Side-chain substitutions in a nanobody against a mercuric transport protein

The target was the periplasmic component of the mercuric transport protein from Pseudomonadota: MKIKWAAMVLLFFGSVTSYAAEADQTVVFDVQKMTCATCPIAVRTAIRRVDGVKSVRVSFEDKSAVVTFDPSTTSTAVIAKASTDVGFPATARVSE

The starting nanobody was: EVQLVESGGGLVQAGGSLRLSCVASGIDIENMPLAWYRQPPGNERDWVATIVGGLINYADSVKGRFTVSRDNAKNTLYLQMNSLEPEDTATYYCWDILRDIWGQGTLVTVSS

Predicted complex (target, then binder):
């Protein structure tokens, strides 16, 4: 049984109006299984390829990726999937 | 011109084994990030395994049954598949992650 992470949105309560796409968003992702010095190259390449991603910085030391993207074009779910699909499961941090 | 060519697919009984090959040309595979994927009939592609340097990550569904290896002298990536089950039936692809280059695929059919 899989637990989906998309259910933690605080701002969809009742009055959620999908108006004007926000400016680019920057989100930090925790990246699992990134245990080799060249692993960041694969993760960065996969995330950079996602349409709407403006920049990506992968840290081997922090096991993280900092991604700036256009929320009207892509989402944290799509970005996380891109890293997961090259063997490095990623999840967006909630506090960012 | 980088090219990846998979081979070794076929029909096998459940519980059986197959070894797939992915021969690369135009690049040296020794240190390249490479992956195995599979596409079951009528479904989306599923990640199987990734090799980066000396690290190999496996999907949970194949861990312990499938083994990735690399023969640099033959410029070939292998996928050894043991204890095959009908749900392993799929077209198997190798993928050059950095260049976004896929092979044409090789079909594996596991009969019950």
């Amino acid at each position: 049984m899989k637990i989906k992470w998309a259910a933690m949105v605080l701002l969809f309560f009742g009055s959620v109006t999908s108006y004007a796409a926000e400016a680019d968003q920057t989100v930090v992702f925790d990246v699992q299984k990134m245990t080799c010095a060249t692993c960041p190259i694969a993760v960065r390449t996969a995330i950079r390829r996602v349409d709407g991603v403006k920049s990506v910085r992968v840290s081997f030391e922090d096991k993280s990726a900092v991604v700036t993207f256009d929320p009207s074009t892509t989402s944290t779910a799509v970005i996380a999937k891109a890293s997961t699909d090259v063997g490095f499961p990623a999840t967006a941090r909630v506090s960012e | 011109e980088v090219q990846l060519v998979e081979s070794g697919g076929g029909l096998v009984q459940a519980g059986g084994s197959l070894r797939l090959s992915c021969v690369a040309s135009g690049i040296d595979i020794e240190n390249m990030p490479l992956a195995w994927y599979r596409q079951p009939p009528g479904n989306e592609r599923d990640w199987v395994a990734t090799i980066v340097g000396g690290l190999i990550n496996y999907a949970d569904s194949v861990k312990g049954r499938f083994t990735v290896s690399r023969d640099n002298a033959k410029n070939t990536l292998y996928l050894q598949m043991n204890s095959l089950e009908p749900e392993d039936t799929a077209t198997y692809y190798c993928w050059d992650i950095l260049r976004d280059i896929w092979g044409q695929g090789t079909l594996v059919t596991v009969s019950s």

The site comprised the target's helical residues T38, C39, I41, A42, T45, R49, D85 and V86, and its loop residues K33, T35, C36, G87 and F88. The nanobody's CDR2 lay against the cysteines and loops, its CDR3 against I41, T45, R49 and V86, and its CDR1 against A42. In its framework, Y37 hydrogen-bonded to the target's D85 backbone and W47 rested on G87. Numbering is sequential along each chain, without an antibody numbering scheme. All structures and binding changes were predicted by computer, not measured in the laboratory.

The first substitution, L55N, replaced a CDR2 leucine that lay against the target's C36 and C39. With L55N in place, predicted binding was about the same as for the starting design. Asparagine kept the C36 contact and exchanged the one with C39 for a hydrogen bond to T35, apparently an even trade. Leucine was retained.

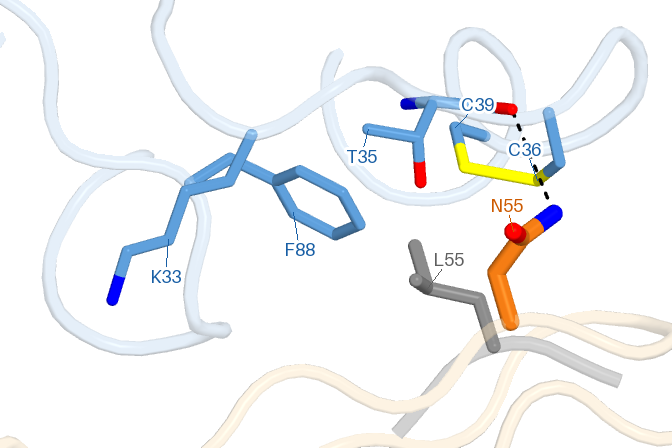
L55N near target K33, T35, C36 and C39, with the old side chain gray, the new one orange and target residues blue, as in all close-ups. Throughout, dashed lines are the polar contacts of just the one model drawn; the text follows the consensus of the predictions, so the two can differ.

In CDR3, D100 rested against the target's R49. The substitution D100V appeared to impair predicted binding and was dropped. No reliable pose emerged, but a branched hydrocarbon is plausibly a poor neighbor for arginine's charged tip.

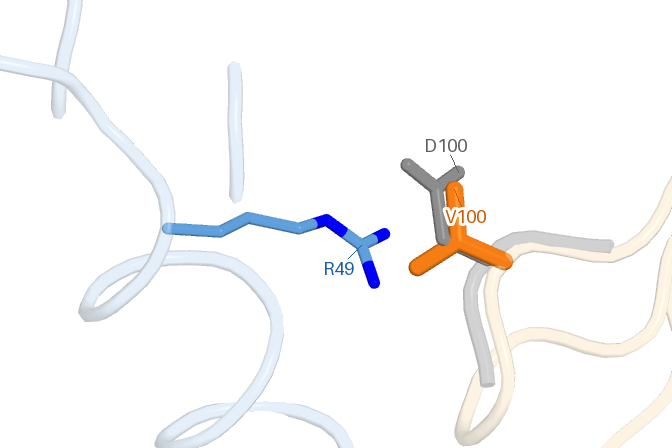
D100V beside target R49.

N57L altered a CDR2 asparagine that touched the target's K33 and hydrogen-bonded to the backbone of K33 and G87. The prediction was for weaker binding, so asparagine stayed. The variant could not be placed with confidence. Leucine is similar in size but has no amide, which suggests that the hydrogen bonds mattered.

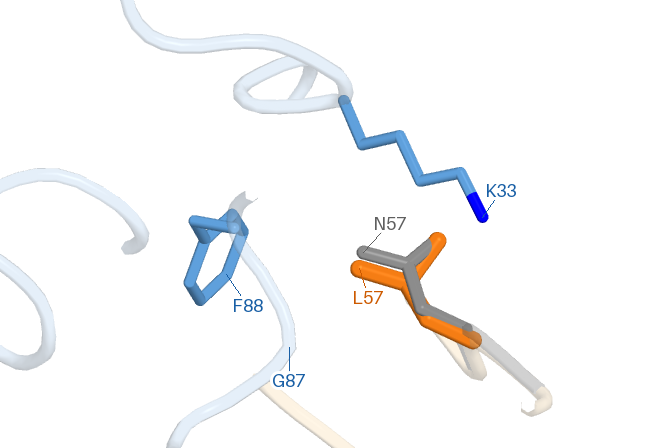
N57L, overlaid on the earlier pose, with target K33, G87 and F88.

D100E lengthened the acidic side chain next to the target's R49 by one carbon. In this variant, predicted recognition of the target was poorer, and the pose was uncertain. Keeping the negative charge was evidently not enough, perhaps because there was little room for a longer side chain. The starting design remained the best so far.

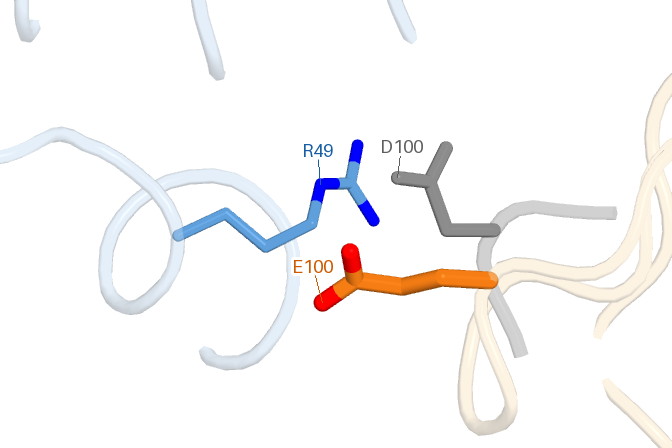
D100E beside target R49.

The nanobody's P33, in CDR1, touched the target's A42. With P33I, the modelled association seemed to improve, and this became the best design so far. Isoleucine packed against I41, while framework W47 gained a contact with the target's D85. The larger hydrophobic side chain probably suited this nonpolar face of the helix, although removing proline may also have let the loop adjust.

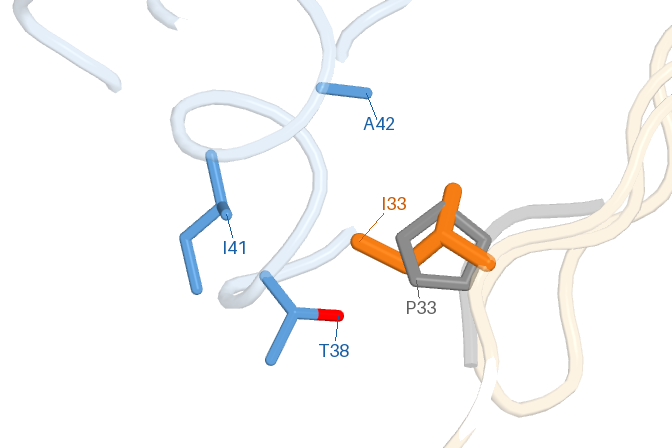
P33I with target T38, I41 and A42.

V52Y put an aromatic ring in place of a CDR2 valine that had nestled among the target's C36, T38 and F88. With V52Y in place, predicted binding was far weaker than for the best design so far, and the variant was discarded. It had no dependable pose. The space occupied by valine was probably too tight for tyrosine.

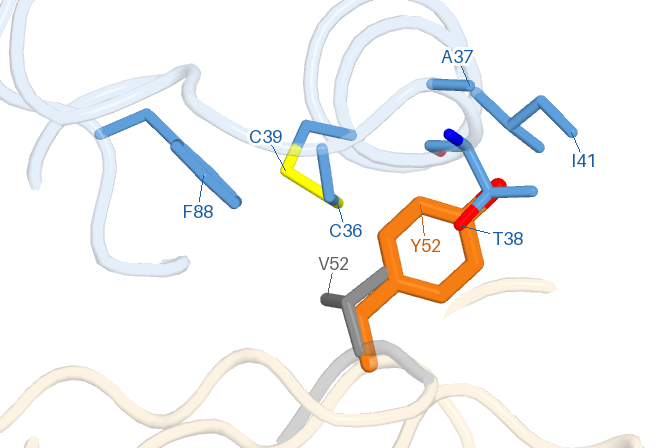
V52Y, overlaid on the earlier pose, with target C36, T38, C39 and F88.

In CDR3, I97 touched the target's V86 and hydrogen-bonded through its own backbone to R49. I97L appeared to improve predicted binding and joined P33I in the best design so far. Leucine kept both interactions and also reached A42 and T45. Since the two residues are isomers, the gain probably came from shape: branching farther from the backbone let the side chain bridge both target helices.

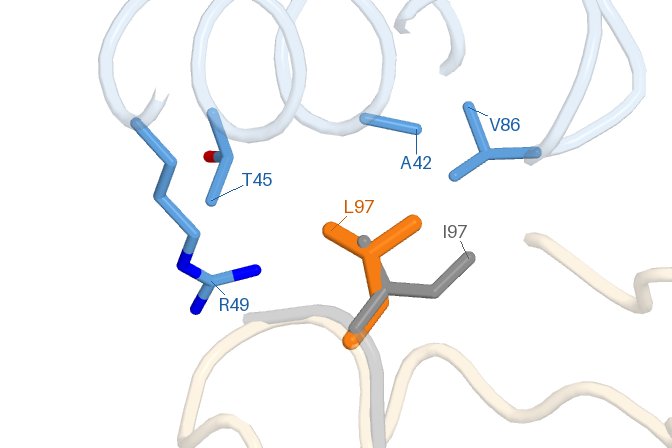
I97L with target A42, T45, R49 and V86.

The next variant combined T50L, V52I and L55V in CDR2. In the best design so far, T50 hydrogen-bonded to the target's V86 backbone, V52 touched C36, T38 and C39, and L55 touched C36. The prediction was much worse, with no trustworthy pose, and none was kept. Loss of the threonine hydroxyl or crowding at position 52 could have been responsible, but the effects could not be separated.

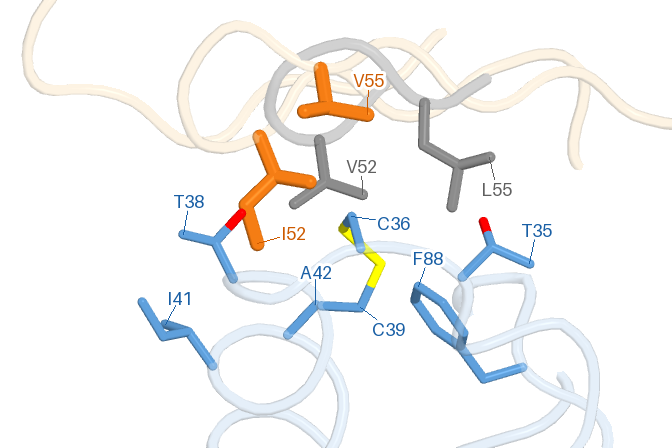
V52I and L55V with target T35, C36, T38, C39 and F88.

L55K introduced a positive charge where leucine touched the target's C36. Predicted recognition was essentially intact, and the best design so far stood. Lysine still lay against C36, presumably through its hydrocarbon stem. Together with L55N, this suggested a position open enough to accept polar groups.

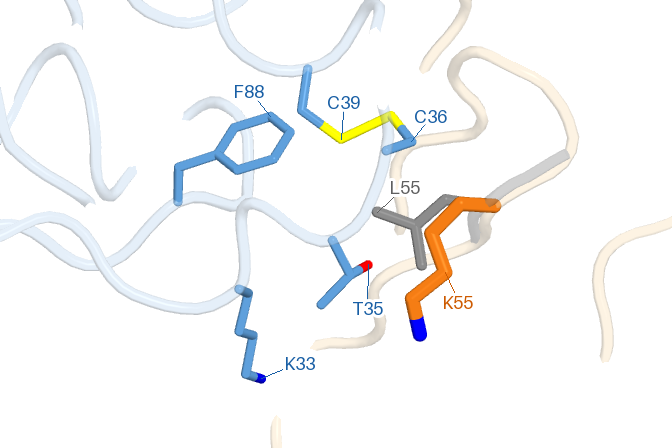
L55K with target K33, T35, C36 and C39.

L98I changed a CDR3 residue whose steady contact was now a backbone hydrogen bond to the target's R49. The modelled association seemed to hold at about the same level. Isoleucine kept the bond and added a contact with T45, but brought no clear benefit and was not adopted. A bond made by the main chain would be expected to survive such an exchange.

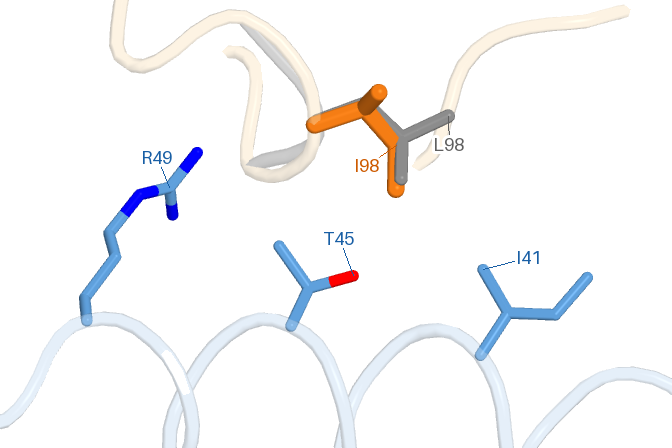
L98I with target I41, T45 and R49.

W95M replaced a CDR3 tryptophan that lay against the target's V86. With W95M in place, predicted binding was about the same as for the best design so far. Methionine lost the V86 contact and only grazed R49, so the ring seemed to contribute little, perhaps because other residues also covered V86. Tryptophan was retained.

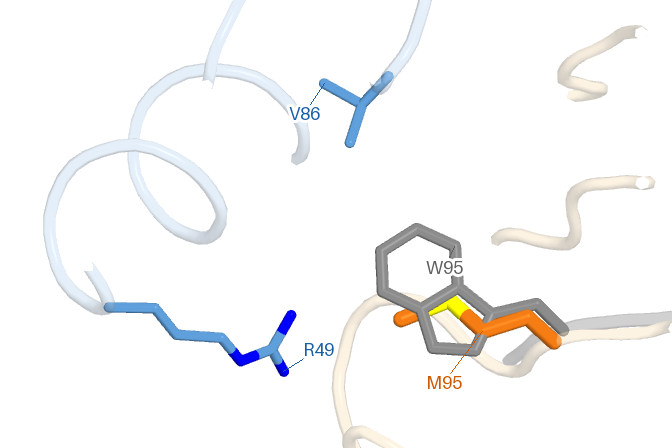
W95M with target R49 and V86.

N57E placed an acid where asparagine touched the target's K33 and bonded to the K33 and G87 backbone. It appeared to impair predicted binding severely and was rejected. Glutamate formed a salt bridge with K33, but both backbone hydrogen bonds disappeared. Like leucine, it lacks a side-chain hydrogen bond donor, and an exposed charge pair probably could not replace the fit of the amide.

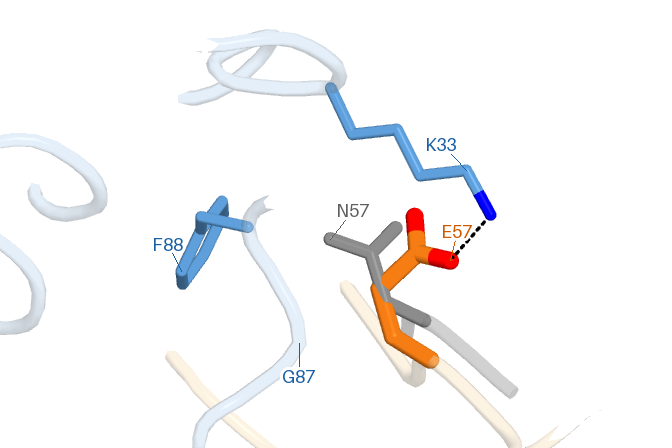
N57E with target K33, G87 and F88.

T50H and Y58R in CDR2 were combined with L98V in CDR3. T50 had bonded to the target's V86 backbone, Y58 had brushed K33, and the L98 backbone had bonded to R49. The prediction was far worse, and all three were discarded. The pose was unreliable and the cause unresolved, although histidine could hardly have copied threonine's geometry, and arginine brought a like charge near K33.

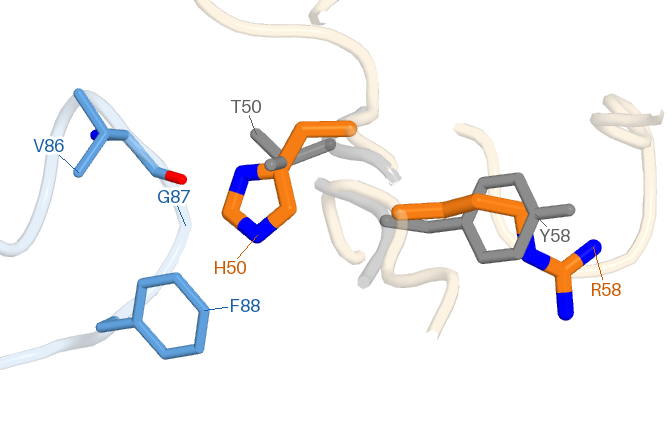
T50H and Y58R, overlaid on the earlier pose, with target V86, G87 and F88.

Another variant carried V52N, L97W and D100W. These replaced the valine against the target's C36, T38 and C39, the leucine spanning A42, T45 and V86, and the aspartate beside R49. Predicted recognition was much poorer, with no convincing pose, and the best design so far was unchanged. Two bulky rings and a polar group in a packed position offered several possible causes, none tested alone.

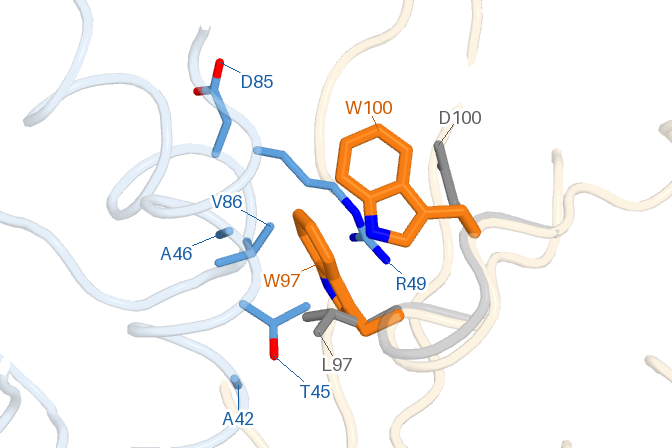
L97W and D100W, overlaid on the earlier pose, with target A42, T45, R49 and V86.

G53A added a methyl group to a CDR2 glycine that made only slight contact with the target's T38. The modelled association seemed unchanged, and glycine stayed. Alanine also merely skimmed T38, suggesting room for the methyl group but little for it to gain.

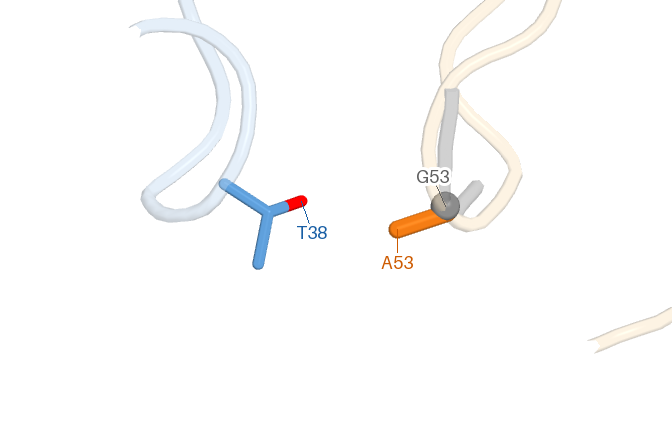
G53A beside target T38.

G54D and L55N in CDR2 were combined with D100S in CDR3. G54 had no steady target contact, L55 touched C36, and D100 touched R49. With these in place, predicted binding was stronger, and all three entered the best design so far. N55 hydrogen-bonded to T35 and touched both cysteines, D54 made no lasting contact, and S100 only brushed R49. L55N alone had been neutral in the starting design, so the contacts did not show which substitution helped. Position 100 evidently did not require a charge, and may simply have preferred a short polar side chain.

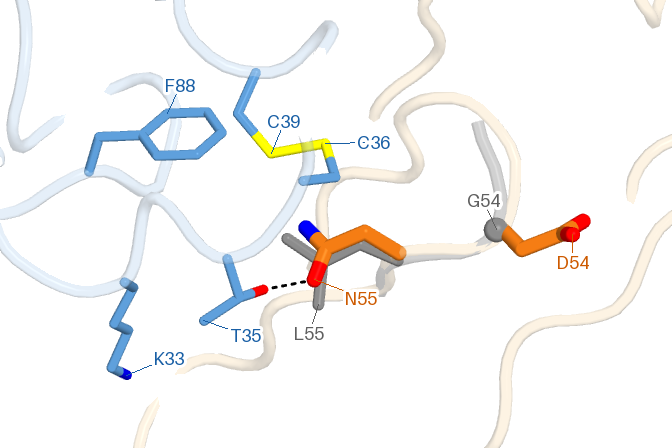
L55N and G54D with target K33, T35, C36 and C39.

V52I, L97I and S100K were then made together. V52 lay against the target's C36, T38 and C39, L97 spanned A42, T45 and V86, and S100 grazed R49. The combination appeared to impair predicted binding greatly, gave no reliable pose, and was dropped. It enlarged position 52, reversed the favorable I97L substitution and put a positive charge near R49, any of which might have contributed.

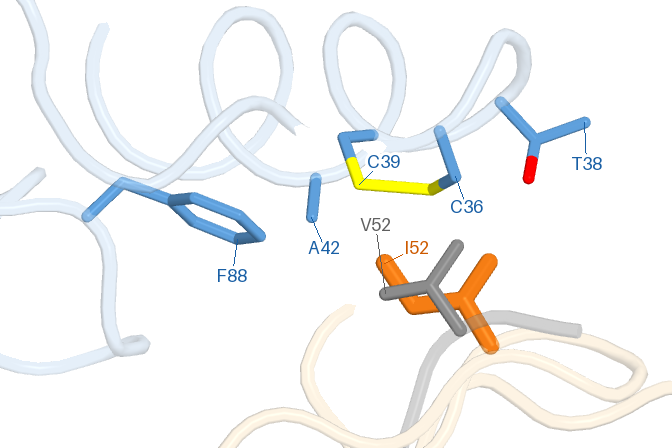
V52I with target C36, T38, C39 and F88.

The best design overall carried P33I, G54D, L55N, I97L and D100S. Its interface was modelled with confidence, and its predicted binding was far better than at the start. Its sequence was: EVQLVESGGGLVQAGGSLRLSCVASGIDIENMILAWYRQPPGNERDWVATIVGDNINYADSVKGRFTVSRDNAKNTLYLQMNSLEPEDTATYYCWDLLRSIWGQGTLVTVSS

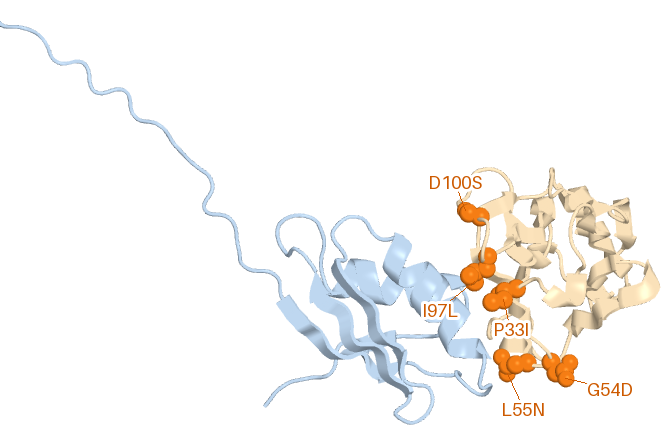
The final complex, with the target pale blue, the nanobody pale orange and the substituted side chains as orange spheres.

For this target, the predictions favored aliphatic side chains fitted to the helices: isoleucine at nanobody position 33 against I41 and A42, and leucine at 97 across A42, T45 and V86. They favored a compact valine at 52 beside the target's cysteines and T38, and asparagine at 57 to bond to the K33 and G87 backbone. The nanobody's Y37 and T50 supplied further bonds to the target backbone, W47 covered D85 to G87, and the main chain at 97 and 98 held R49. T50 was changed only in combinations, so its importance remained an inference.

Nanobody positions 53, 55, 95 and 98 tolerated the single substitutions tried, while position 100 fared best with a short polar residue. The predictions argued against bulk at 52, valine or glutamate at 100, and giving up the amide at 57, even in exchange for a salt bridge.